Side-chain recognition of a Streptomyces nucleotide pyrophosphohydrolase by an antibody Fv

The target is a nucleotide pyrophosphohydrolase from an unclassified Streptomyces, possibly one domain of it: MKEVSLQALSFRAIEIRNLYNERNQREIGKPWATEDLMLGFVVDVGDLARTVMAQEGLREMKNADATLRHELADCLWSLLVIADEYRIPLHEIFPEQMDRLEKKILET

The starting Fv, with heavy and light chains each numbered sequentially: VH: EVQLVESGGGLVQPGGSLRLSCAASGFTDYKPEYHWVRQAPGKGLEWVAYISVSVDHTSYADSVKGRFTISADTSKNTAYLQMNSLRAEDTAVYYCARSRGFGPSGGFGFILYWGQGTLVTVSS VL: DIQMTQSPSSLSASVGDRVTITCRASQSILSLLAWYQQKPGKAPKLLIYSASNLLSGVPSRFSGSRSGTDFTLTISSLQPEDFATYYCQQYSLFTPWTFGQGTKVEIK

Predicted complex (target, then binder):
């Protein structure tokens, strides 16, 4: 199984955003703004929450297992493209944040 | 080209039932979300019902809760509005609509796509 | 529920007039507001989304703006085809998604 870097996933997510924005140009006349992408992420988080509740038996849903996979991927896509909008290199920032949290947790 | 076509409107007596259909074609969203919006003769627009098909989430205006049921059949690209216990004040043109979302999400957002409407008349 | 108060309910204007229609939200909806035009016997048609984004193909004489919870649709120079009823609609994160009462623009 090949490992795929977070940076490679970010480039792939950006390619998909560009394809969506080509369609957006035809349908609404402009690309998505950053706030549009953020609102899409909030929707994806809500859908993920409903799906997690279904996997835990707290609500009914058809195809909850397959939906969980798709909703997790959609949430990741949103985070990757929002980070790109602000030119934040998540592949650098995430390890740094994990190191900060570890230090805080280990403090007595 | 995207298209929404409503059907199933007609004349019905108070207390009766009617089922509206909305056939969708040309849409490429993988998370379809449908709305029903109605307009009584000479009146404004009223949002009625919503379904997010992918997560089986529905919502209704208070005026129709318990009487109307929105559903969808993804294999037929069709949404439905089952209307029970109809009242004279339910008389309206009923529009099927789809919102345009942001990102891969199809539903959250403004309504971009409207059908032409189907008339429901509730009268003795 | 979020109430949308639209004013005026009707107005009379001449071709060439500047027309302003307002909607006020009962609570914050950010910029999650759309404007629709409806002609008799026709389905509504989207003009503006996200308070100020003009849909492709809508004439540039239409514009939208936001100040807090107050939203404005402006037609800079009314044309014969603009005599119609206009509705605002909020599409905030939670239902119900409510419409303003409508504004009928009539020829003077």
């Amino acid at each position: 199984m090949k490992e795929v870097s977070l940076q490679a996933l970010s480039f792939r997510a950006i390619e998909i955003r560009n394809l969506y924005n080509e369609r957006n140009q035809r349908e609404i006349g402009k690309p998505w703004a950053t706030e549009d992408l953020m609102l899409g992420f909030v929707v994806d988080v809500g859908d993920l929450a409903r799906t997690v509740m279904a996997q835990e038996g707290l609500r009914e849903m058809k195809n909850a297992d397959a939906t969980l996979r798709h909703e997790l991927a959609d949430c990741l896509w949103s985070l990757l493209v929002i980070a790109d909008e602000y030119r934040i290199p998540l592949h650098e920032i995430f390890p740094e944040q994990m190191d900060r949290l570890e230090k805080k947790i280990l403090e007595t | 080209e995207v298209q929404l076509v409503e059907s199933g409107g007609g004349l019905v007596q108070p207390g009766g039932s009617l089922r509206l259909s909305c056939a969708a074609s040309g849409f490429t969203d993988y998370k379809p979300e449908y709305h029903w919006v109605r307009q009584a003769p000479g009146k404004g627009l009223e949002w009625v019902a919503y379904i997010s098909v992918s997560v089986d989430h529905t919502s209704y205006a208070d005026s129709v809760k318990g009487r109307f049921t929105i559903s969808a059949d993804t294999s037929k690209n069709t949404a439905y509005l089952q209307m029970n216990s109809l009242r004279a004040e339910d008389t309206a043109v009923y529009y099927c609509a789809r919102s345009r979302g942001f990102g891969p999400s199809g539903g959250f957002g403004f309504i971009l796509y409207w059908g032409q409407g189907t008339l429901v008349t509730v009268s003795s | 529920d979020i109430q949308m108060t639209q004013s005026p309910s009707s107005l009379s204007a001449s071709v060439g007039d500047r027309v302003t229609i307002t909607c006020r939200a009962s609570q914050s909806i950010l910029s999650l507001l759309a404007w629709y035009q409806q002609k008799p016997g026709k389905a509504p048609k989207l003009l503006i989304y996200s308070a100020s984004n003009l849909l492709s193909g809508v004439p540039s004489r239409f514009s939208g703006s936001r100040s807090g919870t107050d939203f404005t649709l402006t037609i800079s120079s009314l044309q014969p085809e603009d005599f119609a009823t206009y509705y605002c609609q909020q599409y905030s994160l939670f239902t119900p998604w409510t419409f303003g009462q409508g504004t009928k623009v009539e020829i003077k």

All structures and binding effects described here are computed, not measured.

The first mutant is heavy R100->Y + F102->M + P104->G, all in CDR-H3. R100 bonds to target N24 and E27 but lies near the like-charged R23. F102 touches target W32, D36 and L39, and P104 touches D74 and W77. Modeling suggests a large gain in affinity, and this becomes the parent sequence. Y100 hydrogen-bonds to target R23 and N24 and rests against E27 and I28, M102 meets I28, W32 and D36, and G104 makes only glancing contact. Relief of charge repulsion may contribute, though no edit is isolated.

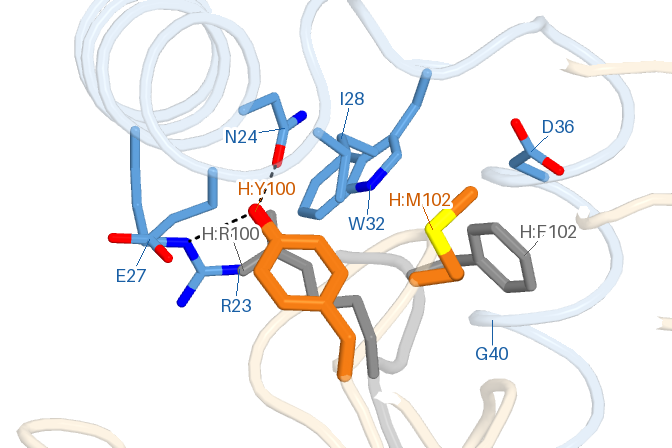
Heavy R100->Y and F102->M, with old side chains in gray, new ones in orange, and target residues including R23, N24, E27 and W32 in blue. Here and below, any dashes link polar atoms that lie close in one sampled model; some don't hold up in repeat predictions, and the text doesn't count them.

Heavy Y100->N + G103->D + G104->D replaces that tyrosine and two glycines that skim target W32 and W77. The variant is predicted to bind far worse and is discarded. It cannot be placed reliably on the target, so its contacts are unknown. Losing the ring and bringing carboxylates toward tryptophans are both plausible costs.

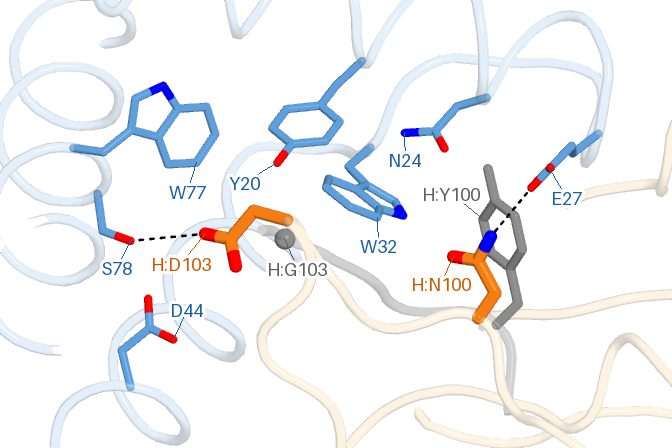
Heavy Y100->N and G103->D with target N24, E27, W32 and W77.

Heavy P32->V + light W97->P changes two residues without steady target contact. Set against the parent sequence, the variant is a stronger predicted binder and replaces it. Neither new residue engages the target, but light F94 gains target V42, while heavy Y100 loses its bond to R23. The effect may be indirect, through loop shape.

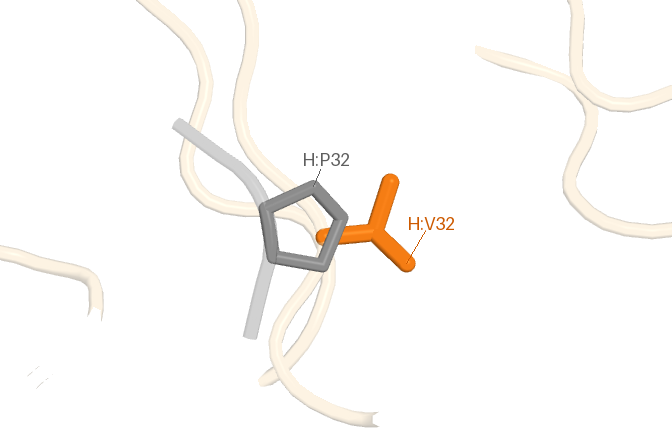
Heavy P32->V, with no target residue near enough to draw.

Heavy H57->F alters a CDR-H2 histidine that lies against target R50 and hydrogen-bonds to it. The model marks this edit as strongly affinity-lowering, and it is dropped. Phenylalanine keeps the packing but cannot form the bond, and the backbone bonds of heavy V55 and D56 shift from target R59 to R50. Histidine's polar ring probably helps position this loop.

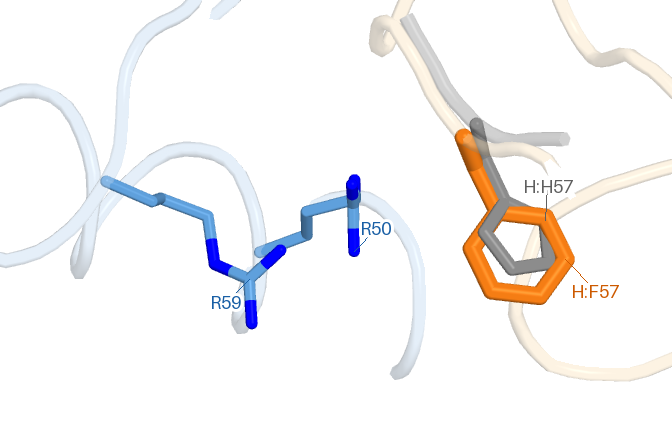
Heavy H57->F with target R50 and R59.

Heavy Y113->I removes a hydrogen bond to target E27. Modeling suggests a large loss of affinity, so the parent sequence stands. I113 has no steady contact, and heavy V55 loses target R59 and M61, while M102 loses D36. The spread of these changes suggests that tyrosine supports the overall binding arrangement.

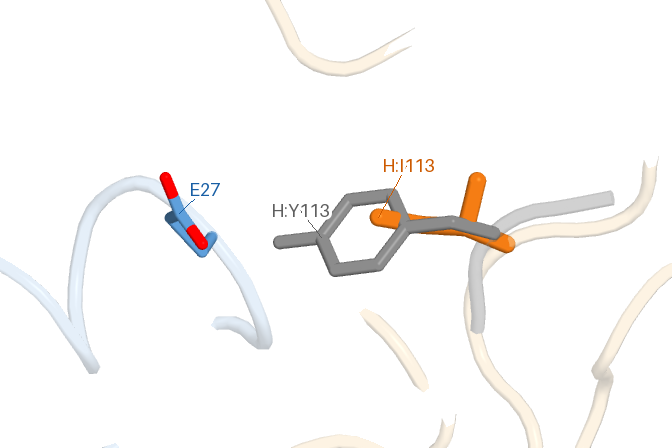
Heavy Y113->I with target E27.

Next comes heavy D29->Y + G104->N + S105->A. D29 forms a salt bridge with target R23, G104 grazes W32 and W77, and S105 touches G40 and V43 and hydrogen-bonds to D44. The variant is expected to bind far worse and is set aside. Y29 only leans on target R23, A105 keeps only V43, and N104 meets Y20, W32 and W77. The added packing apparently does not repay the lost polar interactions.

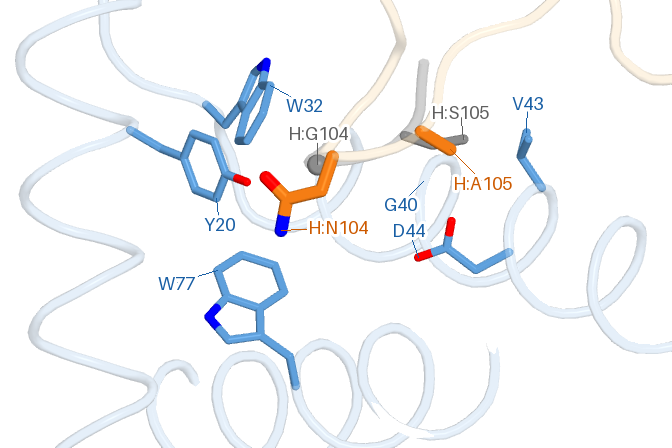
Heavy G104->N and S105->A with target Y20, W32, V43, D44 and W77.

Heavy H57->W + G103->M changes the partner of target R50 and a glycine lightly touching W32, D36, L37, G40, W77 and S78. Compared with the parent sequence, this is a weaker predicted binder and is not kept. W57 touches target R50 without a hydrogen bond, M103 finds no steady partner, and heavy S105 loses target G40 and V43. The missing bond may matter again, alongside a displaced CDR-H3.

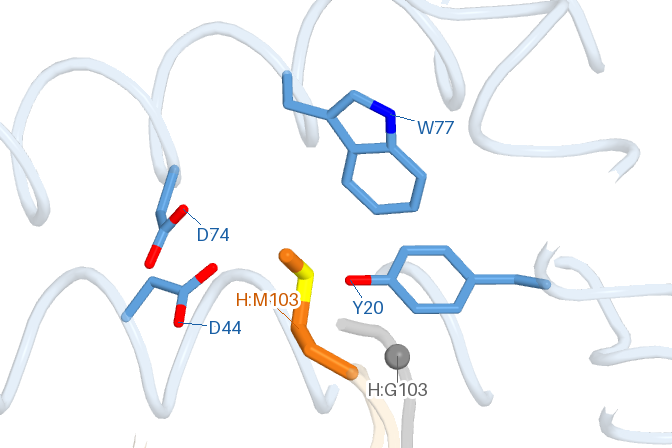
Heavy G103->M with target Y20, D44, D74 and W77, the old binder overlaid on the new pose.

Heavy Y100->F + G103->H changes the same glycine and removes the hydroxyl from a tyrosine that bonds to target N24 and touches E27 and I28. The pair is computed to be roughly affinity-preserving, and the parent sequence stays. F100 spreads across target R23, N24, E27, I28 and W32, while H103 reaches Y20, D74 and W77. Extra packing may offset the lost hydrogen bond.

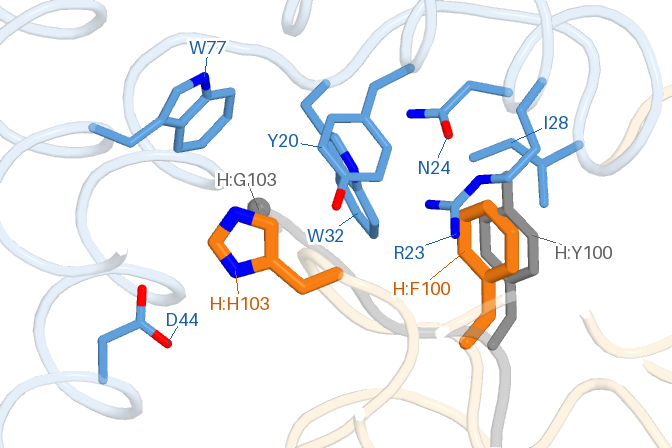
Heavy Y100->F and G103->H with target Y20, N24, I28, W32 and W77.

Heavy Y100->F + light S50->Y + light L55->F repeats that hydroxyl removal, now with edits to a serine grazing target D36 and a leucine touching I28. Modeling suggests a loss of affinity, and the edits are dropped. Heavy F100 and light F55 both touch target I28, light Y50 only brushes E35, and light N53 loses its bond to K30. The larger rings appear to add little in exchange for the lost hydrogen bonds.

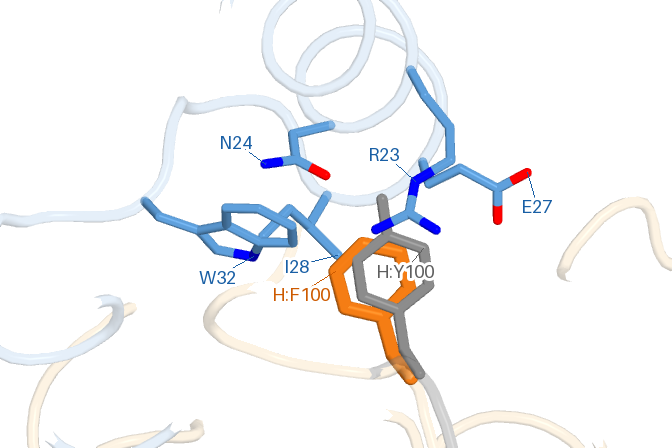
Heavy Y100->F with target R23, N24, E27, I28 and W32.

Heavy G101->Y + heavy L112->M + light S50->W changes residues that lie lightly against target W32, E27 and I28, and D36, respectively. The variant is predicted to bind much worse and is discarded. The Y101 backbone bonds to target R23, M112 meets I28, and W50 meets E35 and L39. However, heavy V55 and D56 lose their bonds to target R59, so the added bulk may shift the Fv at the expense of CDR-H2.

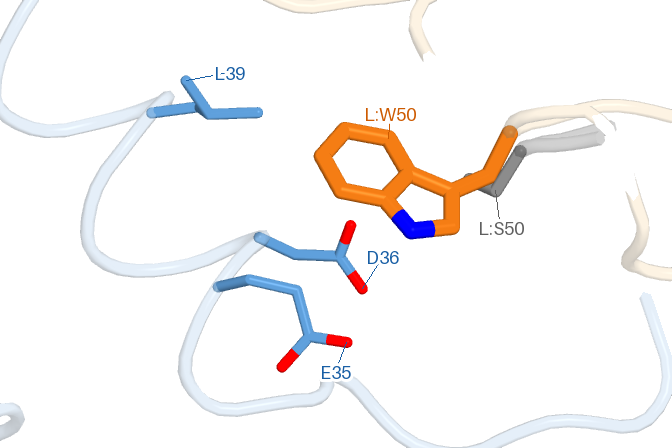
Light S50->W with target E35, D36 and L39.

Heavy S99->I changes a CDR-H3 residue with no steady target contact. The variant is a stronger predicted binder than the parent sequence and takes its place. I99 also stays clear of the target. Heavy Y100 regains its bond to target R23, while heavy K31 and Y113 lose theirs to target D74 and E27, so neither of these seems essential. The contacts do not explain the gain, but the branched side chain may steady the loop.

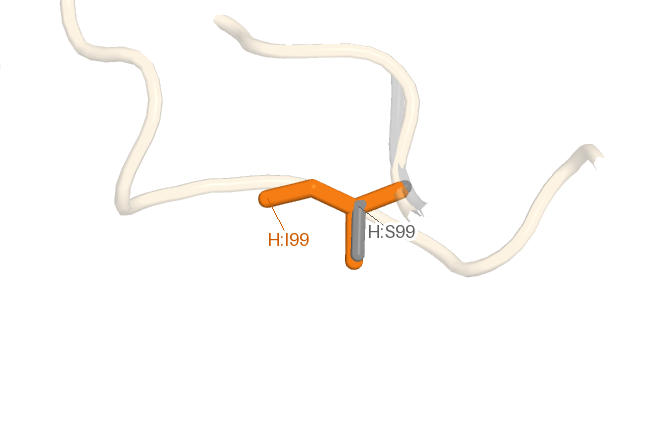
Heavy S99->I, with no target residue within drawing range.

Heavy G103->D + S105->T edits the glycine skimming target W32 and W77 and the serine that touches G40 and bonds to D44. The pair is computed to be strongly affinity-lowering and is not kept. D103 meets target W77 but sits near the like-charged D44, and T105 loses the hydrogen bond. Both changes plausibly spoil the fit around that aspartate.

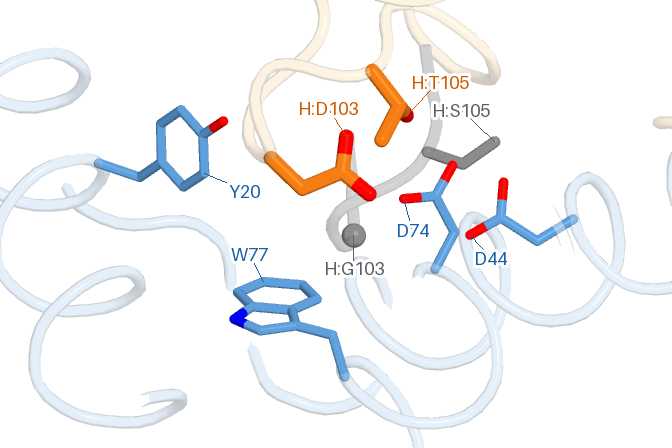
Heavy G103->D and S105->T with target Y20, D44, D74 and W77, the old binder overlaid on the new pose.

Heavy Y100->L replaces the tyrosine bonded to target R23 and N24. Modeling suggests a large drop in affinity, so tyrosine stays. Leucine touches target R23, E27, I28 and W32 but forms neither bond. Since phenylalanine also lacks the hydroxyl and was tolerated in one combination, the broad aromatic ring probably matters as well.

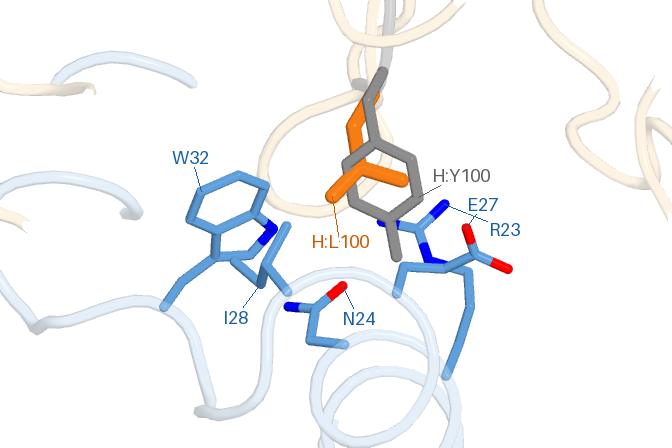
Heavy Y100->L with target R23, N24, E27, I28 and W32.

Heavy Y100->D + light F94->D replaces the same tyrosine and a phenylalanine resting against target V42. The variant is expected to bind far worse and is discarded. No reliable binding arrangement emerges. Carboxylates would probably be poor partners for target E27, I28 and V42.

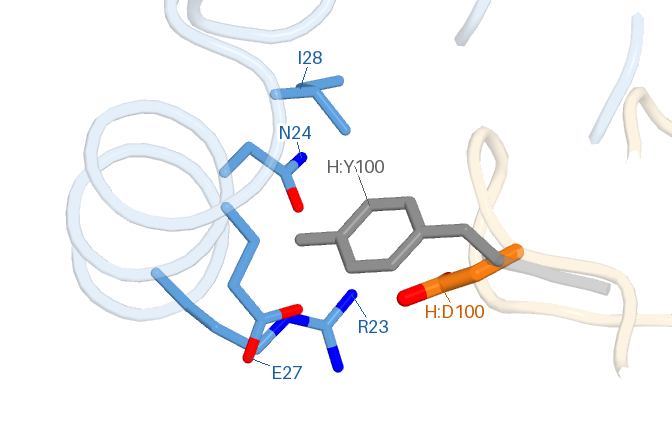
Heavy Y100->D with target R23, N24, E27 and I28.

Heavy Y100->H + F110->L changes two aromatic residues that both touch target I28. Against the parent sequence, this is a much weaker predicted binder and is dropped. H100 hydrogen-bonds to target N24 and E27 and still meets I28, but L110 loses contact, and heavy S105 loses its bond to target D44. Either smaller side chain could be responsible.

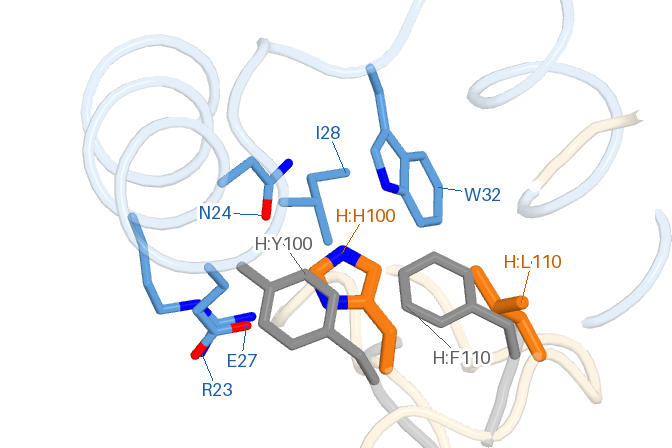
Heavy Y100->H and F110->L with target R23, N24, E27, I28 and W32.

In heavy G103->P + light N53->H + light S56->N, the glycine skims target W32 and W77, N53 bonds to K30, and S56 bonds to the G29 backbone. The model marks the set as affinity-lowering, and it is not kept. P103 meets target Y20, W32 and W77, H53 touches K30 without bonding, and N56 bonds to the backbone of Q25 and R26. Heavy S105 again loses its bond to target D44, perhaps because proline reshapes the loop.

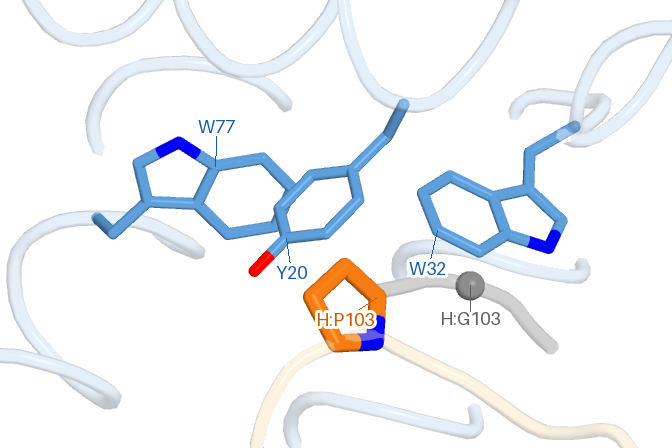
Heavy G103->P with target Y20, W32 and W77, the old binder overlaid on the new pose.

Heavy D56->E + G104->P lengthens an aspartate that engages target R59, M61 and K62 and replaces a glycine grazing Y20, W32, D44 and W77. Modeling suggests a loss of affinity, so the parent sequence stands. E56 keeps the same interactions, and P104 meets target Y20 and W77. The contacts offer no clear reason, though the loop may need glycine's flexibility.

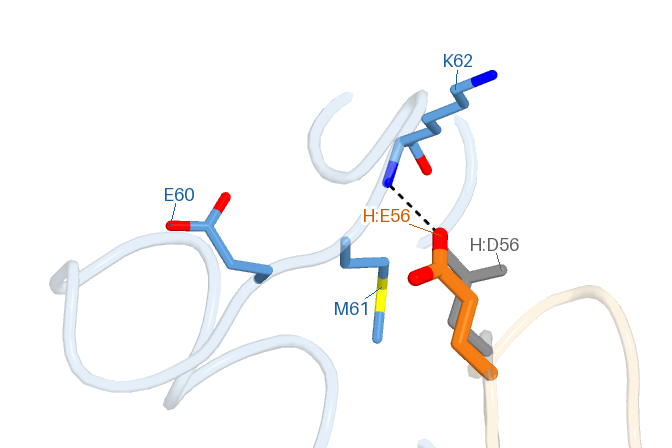
Heavy D56->E with target E60, M61 and K62.

Heavy G103->D + light L93->I changes the glycine near target W32 and W77 and a leucine spanning L39, V42 and V43. The variant is predicted to bind worse and is set aside. D103 touches target W32 but again lies near D44, heavy S105 loses its bond there, and I93 loses target L39. Repulsion and reduced packing may both contribute.

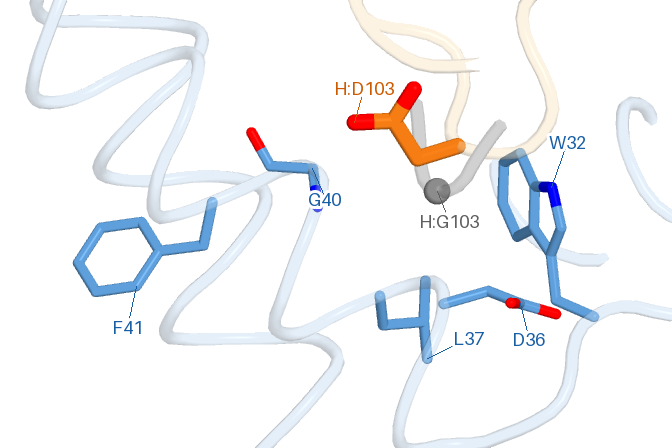
Heavy G103->D with target W32, D36, L37, G40 and F41.

The best design carries heavy P32->V + S99->I + R100->Y + F102->M + P104->G and light W97->P. It is predicted to bind far better than the starting Fv, with moderate confidence in the modeled interface.

Its sequence is: VH: EVQLVESGGGLVQPGGSLRLSCAASGFTDYKVEYHWVRQAPGKGLEWVAYISVSVDHTSYADSVKGRFTISADTSKNTAYLQMNSLRAEDTAVYYCARIYGMGGSGGFGFILYWGQGTLVTVSS VL: DIQMTQSPSSLSASVGDRVTITCRASQSILSLLAWYQQKPGKAPKLLIYSASNLLSGVPSRFSGSRSGTDFTLTISSLQPEDFATYYCQQYSLFTPPTFGQGTKVEIK

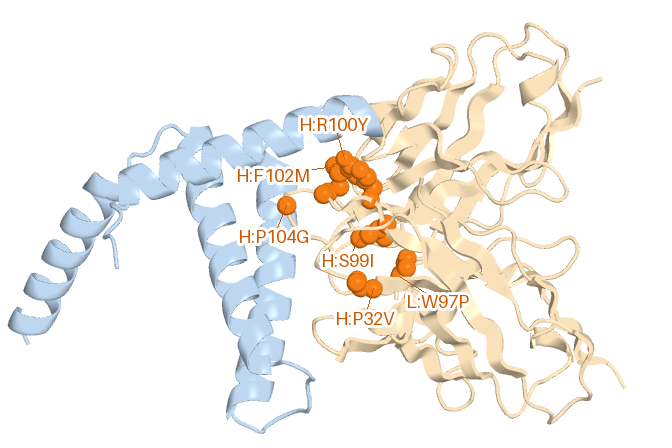
The final complex, with the target pale blue, the binder pale orange and side chains that differ from the start as orange spheres.

Against this target, the predictions favor tyrosine at heavy 100, with its ring against target E27 and I28 and hydrogen bonds to R23 and N24. Heavy M102 and F110 and light Y49 and L55 surround target I28. Heavy F108 and light L32, L93 and F94 supply nonpolar cover for target L39, V42 and V43. The polar partners worth keeping are heavy H57 for target R50, heavy S105 for target D44, heavy K31 for target D44, D47 and E71, and light N53 for target K30. Heavy V55 and D56 hold the target's R59 to K62 loop.

Away from direct contact, the predictions favor isoleucine at heavy 99 and the pairing of heavy V32 with light P97. They also favor keeping heavy Y113 and the glycines at heavy 103 and 104, although histidine at 103 is tolerated in one combination. The changes to avoid are leucine or smaller polar residues at heavy 100, aspartate near target D44, and extra bulk that gains contacts at the cost of established hydrogen bonds, with the caution that most of these were modeled only alongside other edits.